Mutating an antibody Fv against ribosome-binding factor A

The target is ribosome-binding factor A from Gammaproteobacteria: MRSRQRLYQRPKHFGRELRVADFIQKELADLLRNKVRDPRINASELSVPEVKVSRDLAYADVYVARFLEHPTPTDPTDETVLDVLQRAAGFFRSELAARHSMRTTPELRFHLDRTEAEARRIEELLAQVRRA

The starting antibody Fv is: VH: QVQLQQPGTDLVKPGASVKLSCKASGYIIEDYPIHWVKQRPGQGLEWIGNILALLNIINQNEKFKNKATLTVDKSSSTAYMHLSSLTSEDSAVYYCAIKEDSLNYWGQGTTLTVSS VL: DIVMTQSQKFMSTSVGDRVSVTCKASQNVRNLVAWYQQKPGQSPKALIYSASNRYSGVPDRFTGSGSGTDFTLTISDVQSEDLTEYFCEQYSSSLSTFGGGTKLEIK

The two are predicted to dock like this:
Amino acid sequence: MRSRQRLYQRPKHFGRELRVADFIQKELADLLRNKVRDPRINASELSVPEVKVSRDLAYADVYVARFLEHPTPTDPTDETVLDVLQRAAGFFRSELAARHSMRTTPELRFHLDRTEAEARRIEELLAQVRRA
Amino acid sequence: QVQLQQPGTDLVKPGASVKLSCKASGYIIEDYPIHWVKQRPGQGLEWIGNILALLNIINQNEKFKNKATLTVDKSSSTAYMHLSSLTSEDSAVYYCAIKEDSLNYWGQGTTLTVSS
Amino acid sequence: DIVMTQSQKFMSTSVGDRVSVTCKASQNVRNLVAWYQQKPGQSPKALIYSASNRYSGVPDRFTGSGSGTDFTLTISDVQSEDLTEYFCEQYSSSLSTFGGGTKLEIK
């Protein structure tokens, strides 16, 4: 969250990395939903809750949340999913560059965000206890 | 250094099928979109399609939908294009290429001759 | 399908001149155009991507410009080895298309 101490002051370059992060978050979610066909990358079980872009715009740290409603031993591991996403980083970067007019697109680094998946799992367990 | 190796020539009879190969060295082939391009003698370039095996993405020119099938064999680092029901119109040079960001590498092409 | 039109099949020029090869897209392709050089008997060589960016090793005399539907490859100080064929390509969608080509020949 941005500091409120200077709400009426707007430096020309303030928030550039935040605007790029917002764009990347939106467009990667779309790419995962609409372009990817690999069964290891199931868009219904993936989300991109956060993207952080470095101030020099060289890197984007992409946090991916994964939630399996009914996990099985044959499901791909979180590490496998991250490996596929990271190996595809060049492809995703090219697709992002095709969708905006900036001269450069940050290099993508993928990370796992477990917070949302844990919250959903806890809510499901509570619902099961209530039904008993 | 990325290199794409294609056989120089292939001679086949009308009505047959052929599987053209494109072997990548220097990178993991499944991680890059592999493009296929046709060029008839003395003519321009015609895009056939591409394949990104890592994400199971195949895009193909509608003209080649029933002619060409694109696959990747990860274990041999080789991309393949299968051409079916060959006619003299299929006689051409076929290129494979890696095109991603500032990477743009082309194989030397395979000259396919369809002749009785 | 997005059609890429190179309206001049042949262009005459002289060594040392400045020449511009044009390419028109049938719809907006943003800046997602590449330019290729192809010498007889050789595979295409990529010159320009994203309308104006040179690939590594491409001489400064090659410049790309344009956006939207109208694109230009400009060759300044034409050399004898530049007297060959040039193709534009759009890749703004999942389906790529090439222009028909423009052959540069000696005046």

Numbering runs sequentially along each chain. Antibody residues are marked heavy or light, and all others belong to the target. Every structure and effect described here is predicted by computer rather than measured.

The site centres on a target helix bearing Arg87, Ala88 and Phe91. Heavy Leu52, Leu55 and Ile57, all in CDR-H2, gather around Phe91, while heavy Glu30 and Asp31 form salt bridges with Arg87. The light chain meets the target at Ala98. Each mutant is made from and compared with the reference, the best design so far.

The first mutant combines heavy L54V and light S93G. Heavy Leu54 rests against Val84, Arg87 and Ala88, while light Ser93 makes no stable contact. With these mutations, predicted association deteriorates sharply, and no reliable pose emerges. Valine may be too short for the patch, though glycine could also loosen CDR-L3.

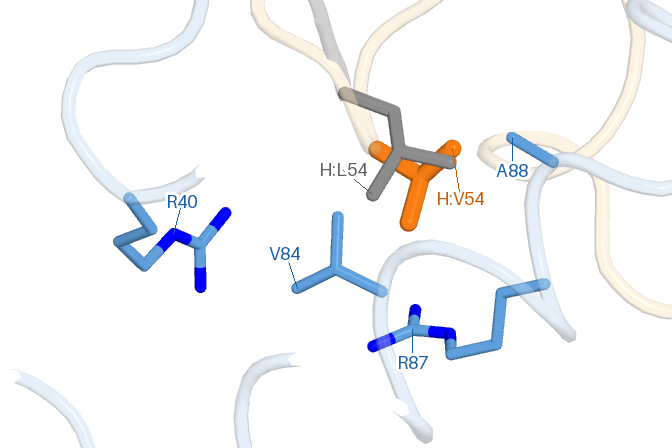
Heavy L54V near target Val84, Arg87 and Ala88, with the old side chain gray, the new one orange and target residues blue. Dashes in these pictures mark polar contacts in a single prediction; the discussion ignores those that don't recur across predictions.

Heavy D101E lengthens a CDR-H3 aspartate that hydrogen-bonds to Ser94. Once it is made, the modelled interaction is roughly preserved, and the reference stays. The glutamate forms a salt bridge with Arg93, perhaps offsetting the lost bonds to Ser94 and from heavy Glu100 to the Phe91 backbone.

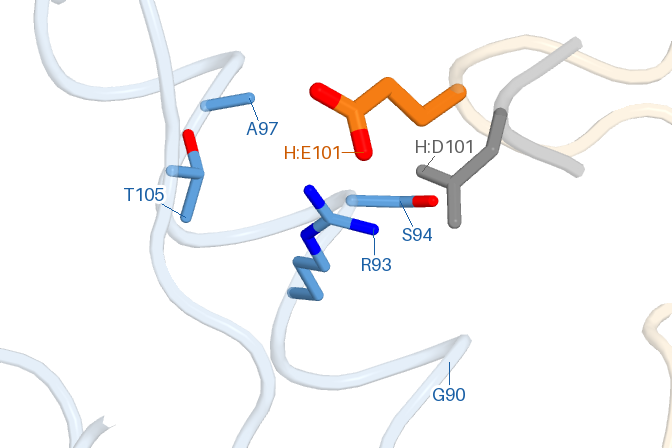
Heavy D101E beside target Arg93 and Ser94.

Heavy L55N and N56Y come together. Heavy Leu55 touches Val36, Ala88 and Phe91 and bonds backbone to backbone with Arg37 and Asp38, while heavy Asn56 leans on Arg37. The pair greatly weakens predicted binding, leaving the antibody's placement uncertain. Polar asparagine probably suits this hydrophobic patch poorly, but the bulky tyrosine may contribute.

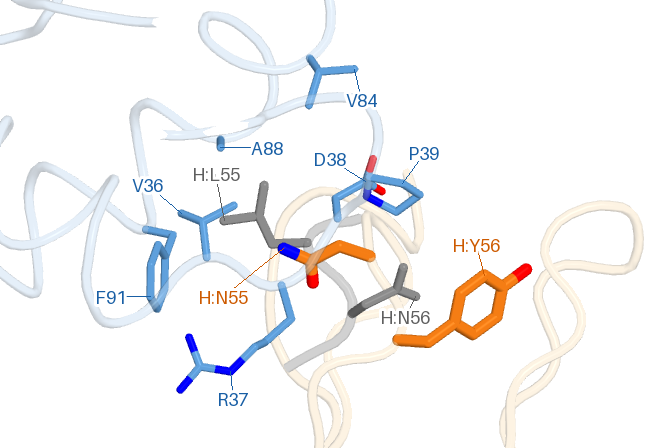
Heavy L55N and N56Y near target Val36, Arg37, Ala88 and Phe91.

Light R30N and N31H alter CDR-L1, where light Arg30 hydrogen-bonds to the Ala98 backbone and light Asn31 has no regular partner. Introducing them raises predicted binding substantially, and this mutant becomes the reference. Light Asn30 bonds to the His100 backbone and touches Ser101. Light His31 lies against Arg103 and hydrogen-bonds to it. Light Ser52 also gains a bond to Arg103, while heavy Asp101 loses one to Ser94. Engaging this target loop plausibly explains the pair's gain.

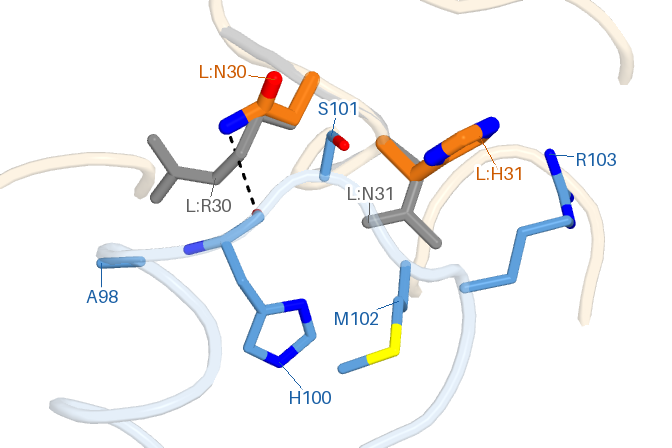
Light R30N and N31H with target Ala98, His100, Ser101 and Arg103.

Light L32V shortens a leucine lying against Ala97 and Ala98. The mutant's computed affinity is about the same, so the leucine is kept. Valine reaches only Ala98, and heavy Asp101 loses a salt bridge it has in the reference, to Arg93. New packing elsewhere against Val36, Asp38 and His100 may compensate.

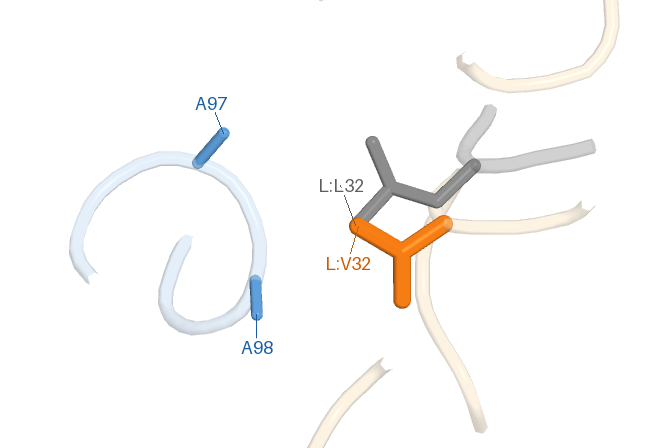
Light L32V beside target Ala97 and Ala98.

Heavy P33Y and I34T replace CDR-H1 residues that do not consistently reach the target. With both, modelled association improves, and they join the reference. Heavy Tyr33 meets Phe91, while heavy Thr34 still has no partner. Packing shifts toward Asp38 and Met102 and away from Val36 and Val84, and heavy Leu55 loses its backbone bond to Arg37. The aromatic contact is a plausible benefit, but neither mutation is tested alone.

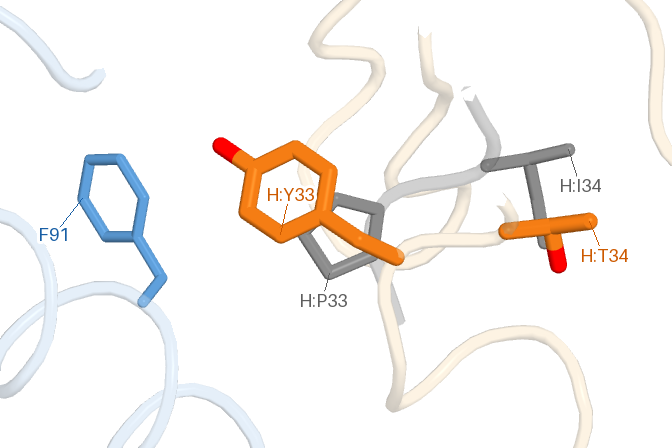
Heavy P33Y and I34T with target Phe91.

Heavy L54D puts an acid in place of the leucine, which now touches Arg87 and Ala88 and bonds through its backbone to Arg40. Once it is made, the predicted interaction is severely undermined, with no dependable pose. Despite the nearby arginines, this position appears to need nonpolar bulk more than a complementary charge.

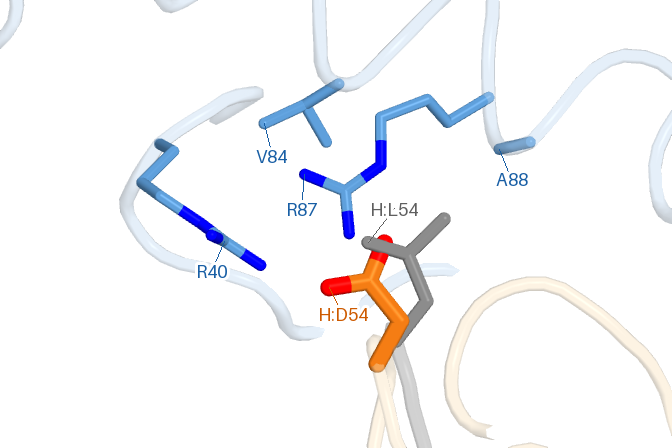
Heavy L54D among target Arg40, Val84, Arg87 and Ala88.

Heavy L52F enlarges a leucine in contact with Phe91. The mutation improves predicted binding and is carried forward. Phenylalanine reaches Ala88 as well as Phe91, suggesting that its ring fills the hydrophobic space more fully. Meanwhile, light His31 trades its contacts with Met102 for a bond to the Ser101 backbone.

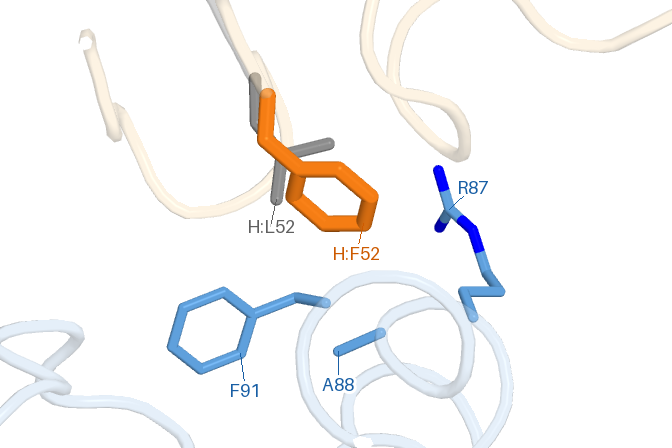
Heavy L52F beside target Arg87, Ala88 and Phe91.

Heavy F52R replaces that ring on Ala88 and Phe91, while light L32Y replaces a leucine now touching only Ala97. Introducing both lowers predicted binding steeply, and the complex has no trustworthy arrangement. Burying a positive charge near Arg87 is probably costly, although the tyrosine's share is unknown.

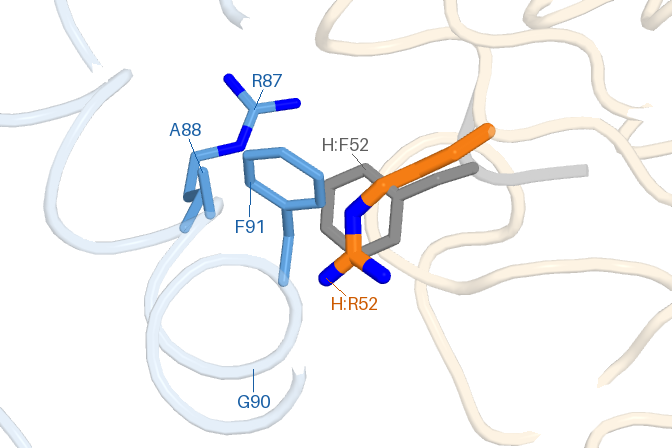
Heavy F52R near target Arg87, Ala88, Gly90 and Phe91.

Heavy F52Y adds only a hydroxyl to the ring lying against Ala88 and Phe91. The mutant's computed affinity decreases greatly. Tyrosine keeps the Phe91 contact and hydrogen-bonds to the Arg87 backbone, but no longer touches Ala88. The new bond may fail to repay the lost packing and the cost of stripping water from the hydroxyl.

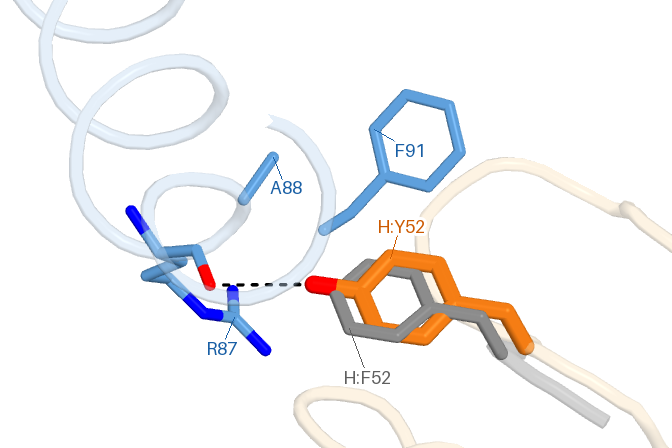
Heavy F52Y with target Arg87, Ala88 and Phe91.

Heavy L54E and I57W change the leucine on Arg87 and Ala88 and the isoleucine on Phe91. With this pair, predicted association deteriorates markedly. The antibody sits differently: heavy Glu54 forms a salt bridge with Arg16, and heavy Trp57 contacts Val20, Phe23, Ile24, Met102, Pro106 and the Thr104 backbone. These contacts apparently cannot replace the original fit around Phe91.

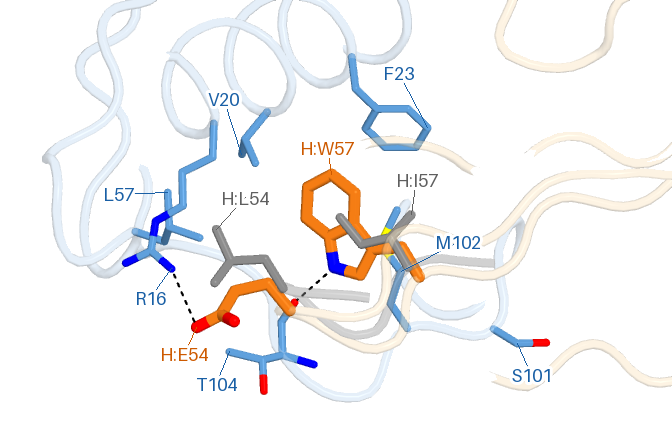
Heavy I57W and L54E with target Arg16, Val20, Phe23, Met102 and Thr104.

Heavy L54T is paired with light N53Y. The leucine covers Arg87 and Ala88, whereas light Asn53 only grazes Arg103 and Thr104. Once both are made, the modelled interaction is weakened, and the reference stands. Heavy Thr54 retains Arg87 and the backbone bond to Arg40 but loses Ala88. That loss may outweigh new packing by light Tyr53 against Arg103 and Thr104 and by heavy Phe52 against Gly90.

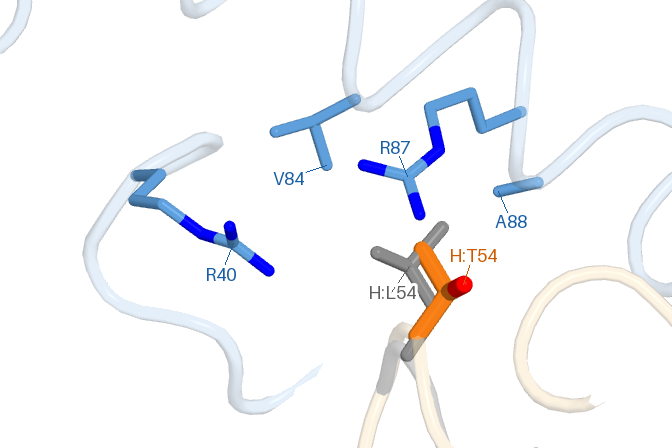
Heavy L54T near target Arg40, Val84, Arg87 and Ala88.

Light S50T adds a methyl group to a serine just within reach of Arg103. It has little effect on predicted binding and is not retained. Threonine makes fuller contact with Arg103, but the added surface is presumably too small to matter.

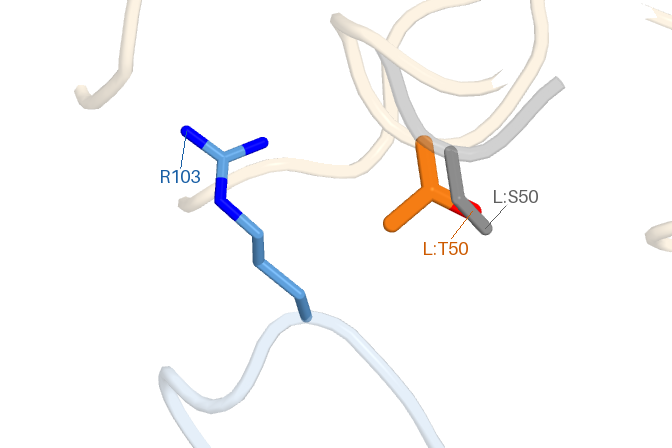
Light S50T beside target Arg103.

Heavy L54R and light S52R replace the leucine against Arg87 and Ala88 and the serine bonded to Arg103. Introducing them is expected to lower binding drastically, and no convincing pose is found. Both place positive charge near target arginines, so repulsion at either site could be responsible.

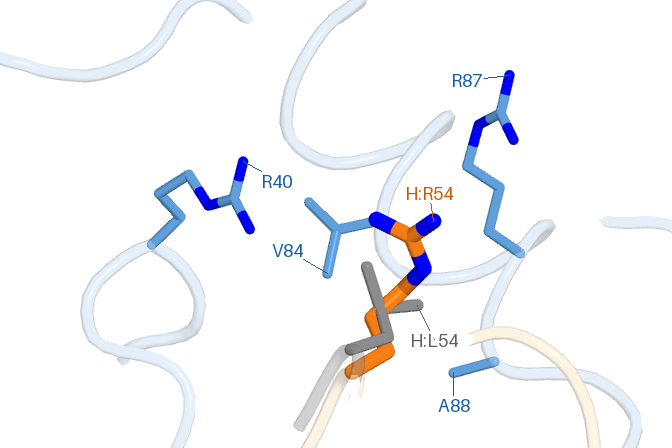
Heavy L54R among target Arg40, Val84, Arg87 and Ala88.

Heavy D31A and F52E change the aspartate paired with Arg87 and the ring on Ala88 and Phe91. The mutant's computed affinity falls far below that of the reference, and its binding geometry is unresolved. Removing a salt bridge and placing an acid against a hydrophobic surface may both contribute.

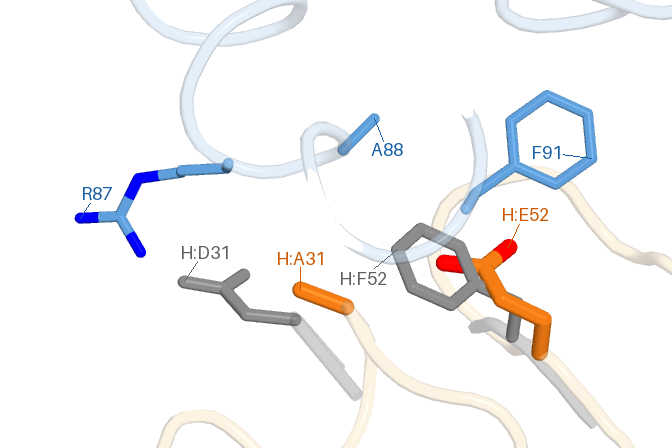
Heavy F52E and D31A with target Arg87, Ala88 and Phe91.

The best design overall carries heavy P33Y, I34T and L52F with light R30N and N31H. Its interface is modelled with confidence, and it is predicted to bind far better than the starting antibody.

Its sequence is: VH: QVQLQQPGTDLVKPGASVKLSCKASGYIIEDYYTHWVKQRPGQGLEWIGNIFALLNIINQNEKFKNKATLTVDKSSSTAYMHLSSLTSEDSAVYYCAIKEDSLNYWGQGTTLTVSS VL: DIVMTQSQKFMSTSVGDRVSVTCKASQNVNHLVAWYQQKPGQSPKALIYSASNRYSGVPDRFTGSGSGTDFTLTISDVQSEDLTEYFCEQYSSSLSTFGGGTKLEIK

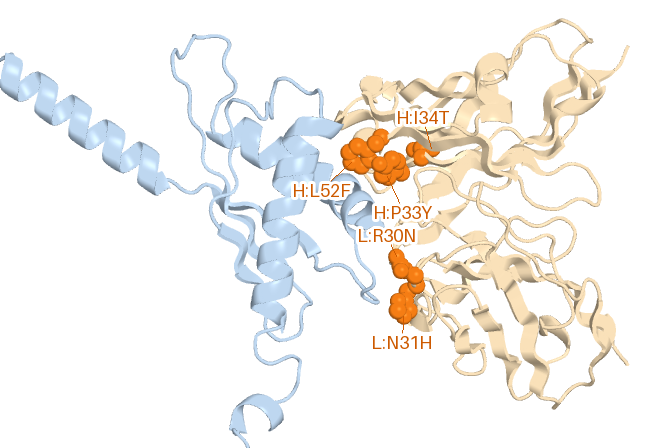
The final complex, with the target pale blue, the antibody pale orange and side chains that differ from the start as orange spheres.

Against this target, the predictions favor a hydrophobic cluster around Ala88 and Phe91: phenylalanine at heavy 52, leucines at heavy 54 and 55, isoleucine at heavy 57, and tyrosine at heavy 33, introduced alongside heavy Thr34. Acids border this core, with heavy Glu30 and Asp31 facing Arg87 and heavy Asp101 facing Arg93. On the target loop from His100 to Arg103, they favor hydrogen-bonding side chains, as supplied by light Asn30, His31 and Ser52.

Conservative changes at heavy 101, light 32 and light 50 appear tolerated. The changes to avoid are charge or added polarity in the CDR-H2 cluster, even a hydroxyl at heavy 52, and probably shorter side chains at heavy 54. That advice is firmest for heavy F52Y and L54D, each tested alone.